Antibody recognition of a thioesterase-like protein

The target is a fluoroacetyl-CoA-specific thioesterase-like domain-containing protein from the Terrabacteria group, possibly one domain of it. Its site spans several strands, adjoining loops and a helix. The binder is an antibody Fv.

Target sequence: MLSAGTTNTEEIMVSDSNTALSMGSGTLRVFATPAMIALMEGTAAQSVEPLLEKGQTTVGTEISIKHVSASPVGAHIRCESTLTEVNDRALTFEVKAYDNAGLIGEGTHHRFIVDAAKFYKKATGKLA

Starting heavy and light chains: VH: QVQLQESGPELVKPGASVKISCKASGYPSTMDAFSWVKQSNGKSLEWIGIIYNLFDDTNYNQKFKGKATLTVDQASSTAYMQLNSLTSEDSAVYYCVRAYIHDIEKLYWGQGTTLTVSS VL: DIVLTQSPSSIYASLGERVTLTCKASQDIENALNWFQQKPGKSPKTLIYRASNLFDGVPSRFSGGGSGQDYSLTISSLEFEDIGIYYCLQSRSSPYTFGGGTRLEIK

Structure prediction before any mutation:
């Protein structure tokens, strides 16, 4: 059942595929802010996906985070999501990411429940 | 600050249809949702449904499916509710209610549209 | 459908008194609860959203509380302008539903 308090945890290792240098978001071989955001969104999305009705998914509508510590190649990143609010189709999450030294990022993420096929058709219709 | 302006009072005959508008002004956003609420006899409140501007998608109270049709004009930030096959039971005040989709209970209420269905 | 039961149905209180209204949901609504006030012949005005957040411009004598199935609205010191009907509304799940209202009058 979809309810506030739902949690999830995902892990990733910092590699040359997810550094700021590699992703073009900066010049250093450290875990990219956009890579942390992708992990945060994925963690939150996956936490609720199995609880949705058939044909439903969620889409991200907002994310607001701080990336407060750098992590080098070889670091292990752990992301935790907590569903803090459910308002019909609107979902609010707290997301936190850690490396082995502690918190590296945190913030709020918003997702909305949609019919997957209908949503995708509307998006591709922009190219028609 | 977003302001809502509903269309004016309507006097209509049974069997007719009516379309009520609700125009958002100030700082309207595609992230807005518009609900419609029926208030009968100055007391009974019923949620009719909601339309999500960004998704052009609706969710209706089952009681009002077939009675009400909600639409939105995204360019003008104007929501519409059409009521069909009117009877005296449809006489009520109808409120347009706007909220941000991720703060749906932070409600901004329109001034209301009085509908009178008279034979 | 989620049923909201408001109590009491009417309150008669003196100016300056503390007034508490309750709203009980038929299931956990996880703070997806709005309180609004309606005066005769006027449109509703939101007072509290997400169970405890004060809407912009609402006097600080209003506060909301509770969780799960049990919610309350408190007016710390009743003023004459507070006369009206108070409703709760849940938006946890469709259809959104309203309480039956509490009428507040001054002795």
């Amino acid at each position: 059942m979809l309810s506030a308090g739902t949690t999830n945890t995902e892990e990733i290792m910092v590699s040359d595929s997810n550094t700021a240098l590699s992703m073009g978001s900066g010049t250093l071989r450290v875990f990219a802010t956009p890579a942390m955001i992708a992990l945060m969104e994925g963690t939150a999305a996956q936490s609720v996906e199995p609880l949705l009705e058939k044909g439903q998914t969620t889409v991200g509508t907002e994310i607001s985070i701080k990336h407060v510590s750098a992590s080098p190649v070889g670091a292990h990143i752990r992301c935790e999501s907590t569903l803090t609010e459910v308002n019909d189709r609107a979902l609010t999450f707290e997301v936190k990411a850690y490396d082995n030294a502690g918190l590296i990022g945190e913030g709020t993420h918003h997702r909305f429940i949609v019919d997957a096929a209908k949503f995708y058709k509307k998006a591709t219709g922009k190219l028609a | 600050q977003v302001q809502l302006q509903e269309s004016g009072p309507e006097l209509v005959k049974p069997g007719a249809s009516v379309k009520i508008s609700c125009k958002a002004s100030g700082y309207p956003s595609t992230m807005d949702a518009f609900s419609w609420v029926k208030q009968s006899n100055g007391k009974s409140l019923e949620w009719i449904g909601i339309i999500y501007n960004l998704f052009d998608d609706t969710n209706y109270n089952q009681k009002f499916k077939g009675k009400a049709t909600l639409t939105v004009d995204q360019a003008s930030s104007t929501a519409y509710m059409q009521l069909n096959s009117l009877t005296s039971e449809d006489s009520a005040v109808y409120y347009c209610v706007r909220a941000y989709i991720h703060d749906i209970e932070k409600l901004y209420w329109g001034q209301g549209t009085t509908l009178t269905v008279s034979s | 459908d989620i049923v909201l039961t408001q109590s009491p149905s009417s309150i008669y209180a003196s100016l300056g008194e503390r007034v508490t209204l309750t709203c009980k949901a038929s299931q956990d609504i996880e703070n997806a609860l709005n309180w609004f006030q309606q005066k005769p012949g006027k449109s509703p005005k939101t007072l509290i959203y997400r169970a405890s957040n004060l809407f912009d411009g609402v006097p600080s004598r209003f506060s909301g509380g509770g969780s799960g199935q049990d919610y309350s609205l408190t007016i710390s010191s009743l003023e004459f302008e507070d006369i009206g009907i108070y409703y709760c509304l849940q938006s946890r799940s469709s259809p959104y539903t309203f309480g039956g209202g509490t009428r507040l009058e001054i002795k």

Numbering runs sequentially along each chain. The target's strands present Val59, Thr61, Glu62, His110, Phe112 and Val114. Nearby, Glu85 through Ala90 form a largely polar turn, while the helix contributes Lys118, Phe119 and Lys122.

All structures and outcomes here are computed predictions, plausible but untested by experiment. Each candidate is compared with the baseline, the best design so far, and its edits carry forward only if it replaces that baseline. Residues without a heavy or light label belong to the target.

Candidate 1. Heavy M31H, D57W and T58E rank level with the baseline and are not kept. Heavy Trp57 gives up the aspartate's salt bridges to Arg89 and Lys118 but lies against Asp88 and Arg89, while heavy position 31 shifts from Glu62 to Thr61. Added packing may offset the lost charge pairing.

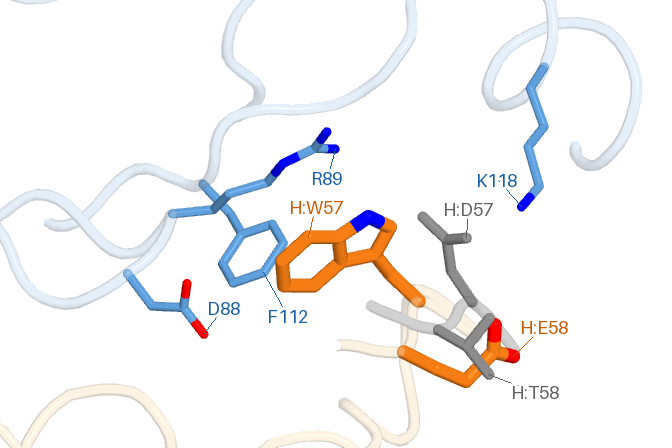
Heavy D57W and T58E near Asp88, Arg89 and Lys118, with old side chains gray, new ones orange and target residues blue. Only one of the repeated predictions is pictured each time, with dashes for its possible hydrogen bonds; only those that persist from model to model count as bonds in the text.

Candidate 2. Heavy Y52Q with light S91G ranks far lower. Heavy Tyr52 rests against Arg89 and Phe112 in the baseline, and light Ser91 makes a backbone hydrogen bond with Asp88. The edited antibody cannot be placed reliably, so losing the ring and loosening the light loop both remain possible causes.

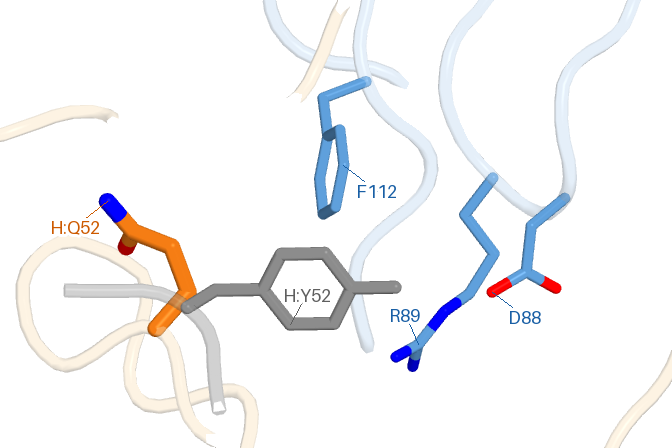
Heavy Y52Q near Asp88, Arg89 and Phe112.

Candidate 3. Heavy D57E with light R92Q and S93A leaves the ranking essentially unchanged, and the baseline stays. Heavy Glu57 keeps the salt bridge to Arg89 but not to Lys118. Light Gln92 loses the arginine's contacts with Leu2, Val86 and Asp88. The contacts do not explain why these losses are tolerated.

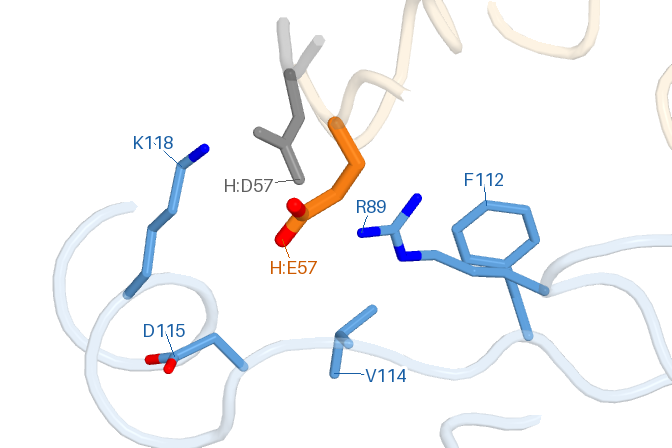
Heavy D57E near Arg89 and Lys118.

Candidate 4. With heavy F55L and Y100H, predicted binding is far worse, and no dependable complex emerges. The original heavy Phe55 covers a hydrophobic patch of Val59, Phe112, Val114 and Phe119, which leucine may fill poorly. Heavy Tyr100, a hydrogen-bond partner of Glu62, is also replaced, so the causes cannot be separated.

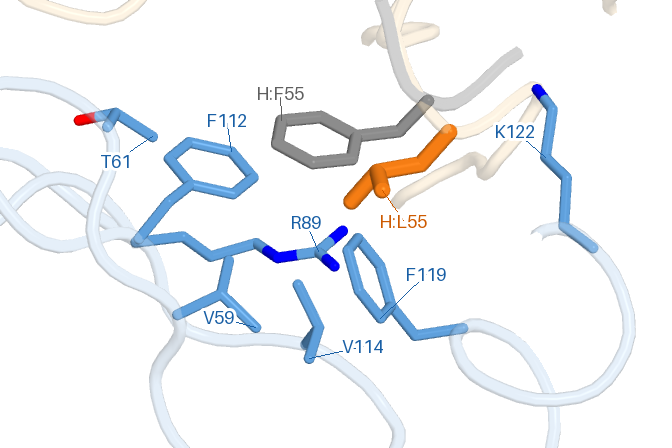
Heavy F55L among Val59, Phe112, Val114 and Phe119.

Candidate 5. Heavy T58S and light S93K rank higher and enter the baseline. The old residues only graze Arg89 and Asp88, respectively, and neither replacement holds a lasting contact. Heavy Asn59, however, gains a hydrogen bond to Arg89, suggesting an indirect effect on the loop.

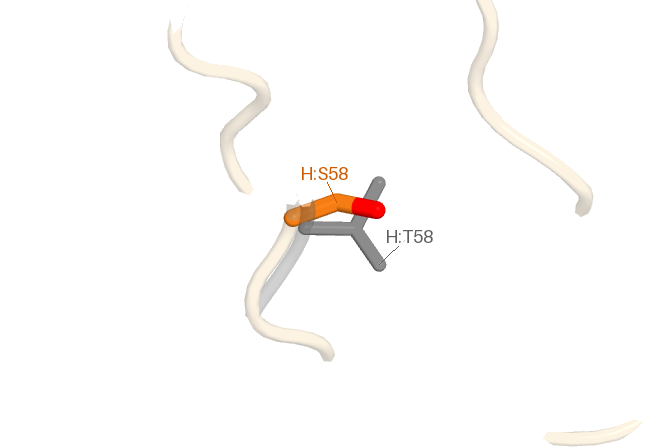
Heavy T58S, with no target residue close enough to draw.

Candidate 6. Heavy H102N with light Y96W is predicted to bind far better and becomes the baseline. Heavy Asn102 retains contact with His110 and hydrogen-bonds to Glu62 as well as Thr61; a compact amide, both donor and acceptor, plausibly suits these polar neighbors. Light Trp96 loses the tyrosine's hold on Asp88, while heavy Glu105 now engages Asn87. Neither edit can be credited alone.

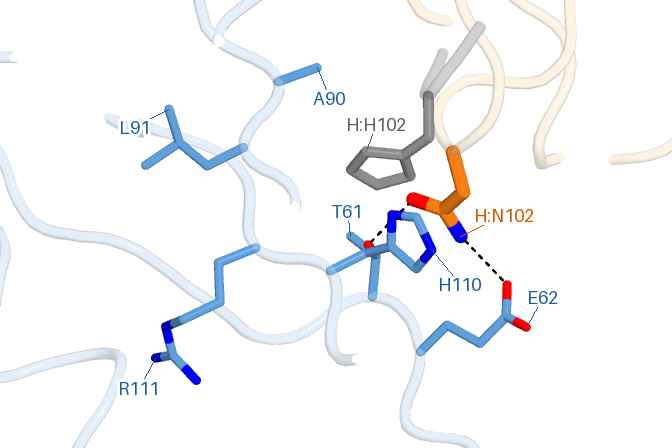
Heavy H102N beside Thr61, Glu62 and His110.

Candidate 7. Heavy I104Y with light E30I and S91N ranks far lower. Heavy Tyr104 reaches beyond Asn87 to Asp88 and Ala90. However, light Ile30 lacks the glutamate's hydrogen bond to the Ala4 backbone, and light position 91 and heavy Glu105 both release Asn87. The lost polar contacts may outweigh the added ones.

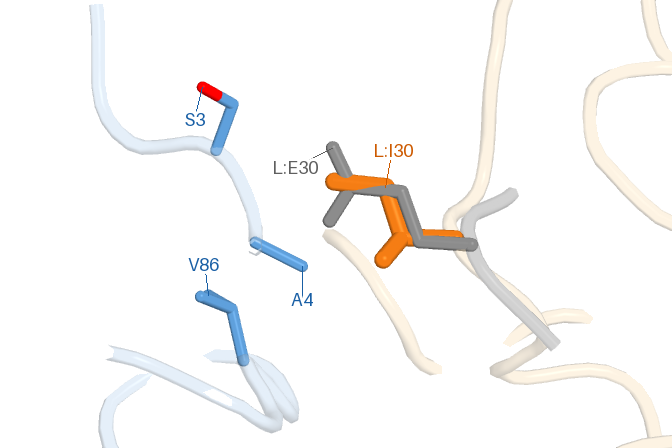
Light E30I near Ser3, Ala4 and Val86.

Candidate 8. Heavy M31H and D57S with light A32I also fall far below the baseline. Heavy Ser57 trades the salt bridges for a hydrogen bond to Arg89, heavy His31 scarcely reaches Thr61, and light Ile32 meets Glu85. Serine offers neither glutamate's charge nor tryptophan's surface, which may matter, although it is not tested alone.

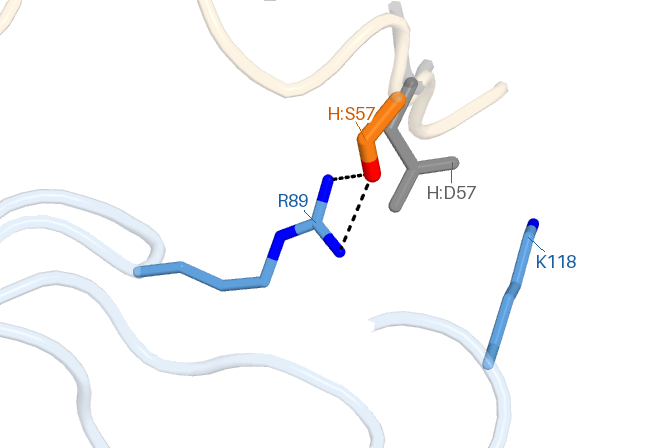
Heavy D57S near Arg89 and Lys118.

Candidate 9. Heavy S29F and I101L make no clear difference to the ranking and are set aside. Heavy position 29 has no lasting target contact with either side chain. Heavy Leu101 preserves the contact with Phe112 and adds Thr61, suggesting that either aliphatic shape fits.

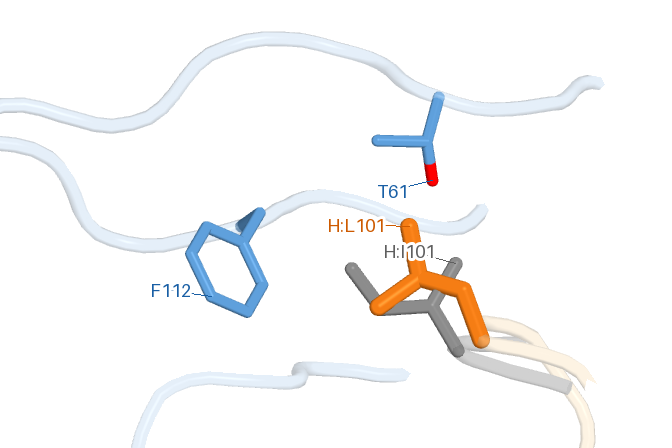
Heavy I101L beside Thr61 and Phe112.

Candidate 10. Heavy N102T with light S91L is predicted to bind worse. Heavy Thr102 hydrogen-bonds to Glu62 and, through the backbone, His110, but no longer to Thr61. Light Leu91 retains only a backbone hydrogen bond with Asn87. Threonine may be too short to link Thr61 and Glu62, though either edit could be responsible.

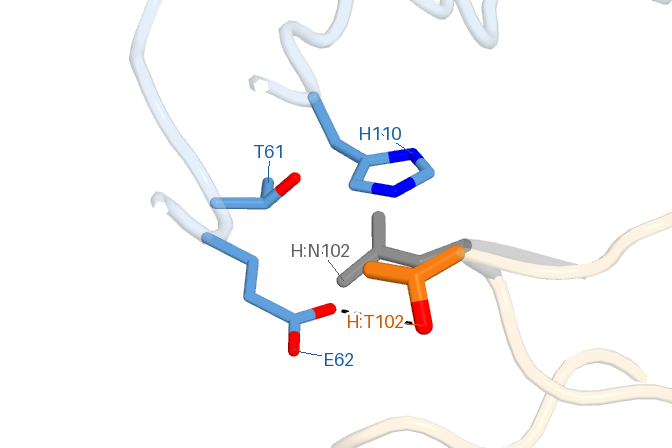
Heavy N102T beside Thr61, Glu62 and His110.

Candidate 11. Heavy S58T and E105K rank lower. Heavy Lys105 leaves Asn87 for a salt bridge with Glu85, and light Ser91 shifts its backbone bond from Asn87 to Asp88. Heavy position 58 remains marginal to the interface. The new charge pair brings no net gain, and the contacts leave the decline unexplained.

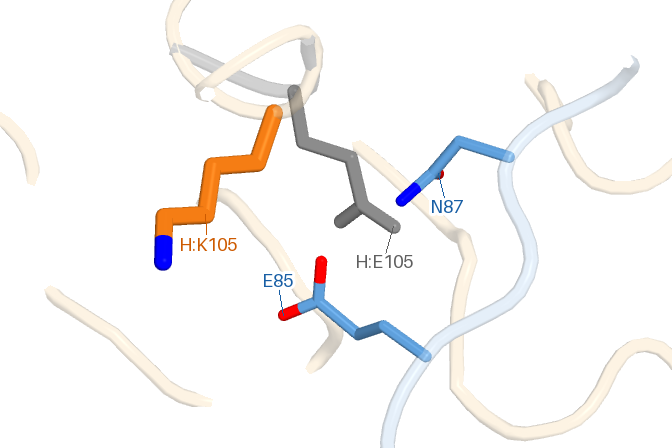
Heavy E105K near Glu85 and Asn87.

Candidate 12. Predicted binding is far worse with heavy I101L and light R92S. Heavy Leu101 behaves as in candidate 9, which points to the light edit. Light Ser92 loses the arginine's hydrogen bonds with the Leu2 and Asp88 backbones and only brushes Val86. Since glutamine is tolerated in candidate 3, side-chain length or the surrounding edits may matter more than charge.

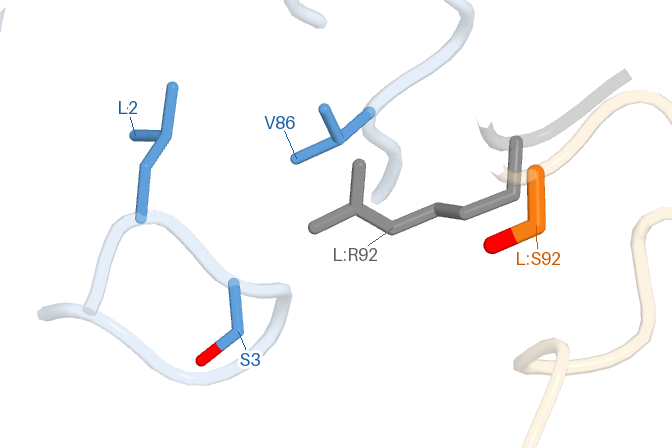
Light R92S near Leu2, Ser3 and Val86.

Candidate 13. Heavy Y52V and D56S with light A32G rank far lower, yielding no credible docking arrangement. In the baseline, heavy Asp56 and light Ala32 make only glancing contacts, whereas heavy Tyr52 leans on Phe112. Together with candidate 2, this suggests that the ring matters, without isolating it.

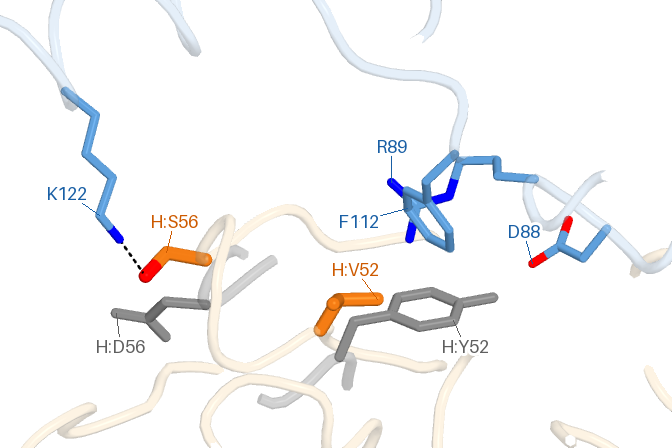
Heavy Y52V and D56S near Arg89, Phe112 and Lys122.

Candidate 14. Heavy I104L and E105S with light S91I rank higher and are carried forward. Heavy Leu104 extends from Asn87 to Ala90, while heavy Ser105 largely withdraws from Asn87. Light Ile91 exchanges hydrogen bonds with Asn87 for packing against it and a backbone bond with Asp88, which light Trp96 now also hydrogen-bonds. A closer fit around the turn may explain the joint gain.

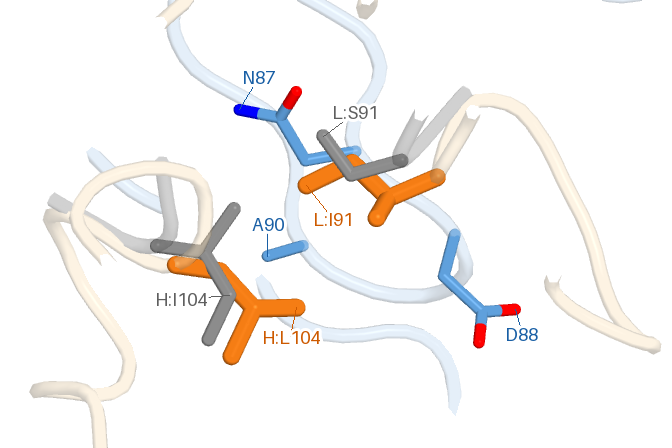
Light S91I and heavy I104L around Asn87, Asp88 and Ala90.

Candidate 15. Reverting light I91S and K93S lowers the ranking. Light Ser91 keeps the backbone bond with Asp88 but replaces packing against Asn87 with a hydrogen bond, and light Arg50 loses packing against Glu85. Light position 93 stays peripheral. Isoleucine's bulk may be useful, though candidate 5 leaves open a role for the lysine.

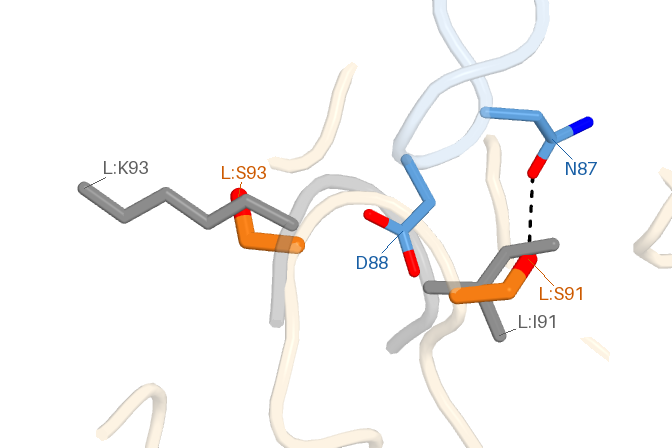
Light I91S and K93S near Asn87 and Asp88.

Candidate 16. Heavy N102H with light I91S and W96Y is predicted to bind far worse. Heavy His102 hydrogen-bonds to His110 instead of Thr61 and Glu62. Light Ser91 no longer rests against Asn87, although light Tyr96 engages Asp88. The decline fits candidate 6 in favoring heavy Asn102 and light Trp96 as a pair.

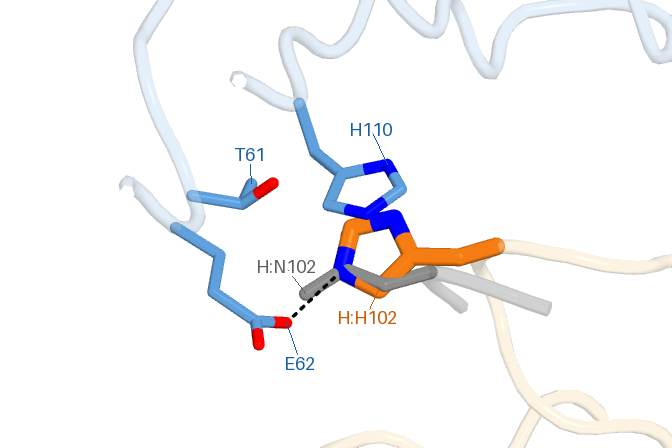
Heavy N102H beside Thr61, Glu62 and His110.

The best design is candidate 14, which ranks far above the start and has a confidently modelled interface. It carries heavy T58S, H102N, I104L and E105S, and light S91I, S93K and Y96W.

Final heavy and light chains: VH: QVQLQESGPELVKPGASVKISCKASGYPSTMDAFSWVKQSNGKSLEWIGIIYNLFDDSNYNQKFKGKATLTVDQASSTAYMQLNSLTSEDSAVYYCVRAYINDLSKLYWGQGTTLTVSS VL: DIVLTQSPSSIYASLGERVTLTCKASQDIENALNWFQQKPGKSPKTLIYRASNLFDGVPSRFSGGGSGQDYSLTISSLEFEDIGIYYCLQIRKSPWTFGGGTRLEIK

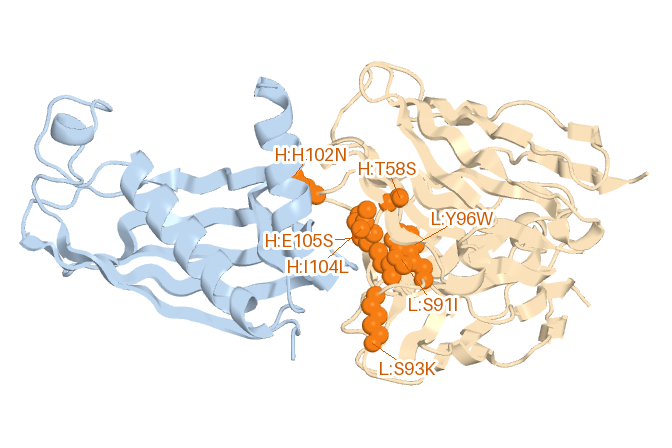
The final complex, with the target pale blue, the binder pale orange and side chains that differ from the start as orange spheres.

The predictions favor aromatic cover over the target's hydrophobic patch, supplied by heavy Tyr52 and Phe55, with heavy isoleucine or leucine at 101 beside Phe112. They favor a compact amide at heavy 102 linking Thr61 and Glu62. Heavy Asp57 complements Arg89 and Lys118, though glutamate and tryptophan appear tolerable.

Around Asn87 and Asp88, the favored combination is aliphatic packing from heavy Leu104 and light Ile91, supported by backbone hydrogen bonds and light Trp96. Light Glu30 and the long light Arg92 reach the target's amino-terminal backbone.

Because edits come in groups, these preferences remain inferences. The predictions discourage removing the aromatic rings at heavy 52 and 55, shortening heavy 57 or light 92 to serine, and assuming that an extra salt bridge or a larger side chain improves the fit.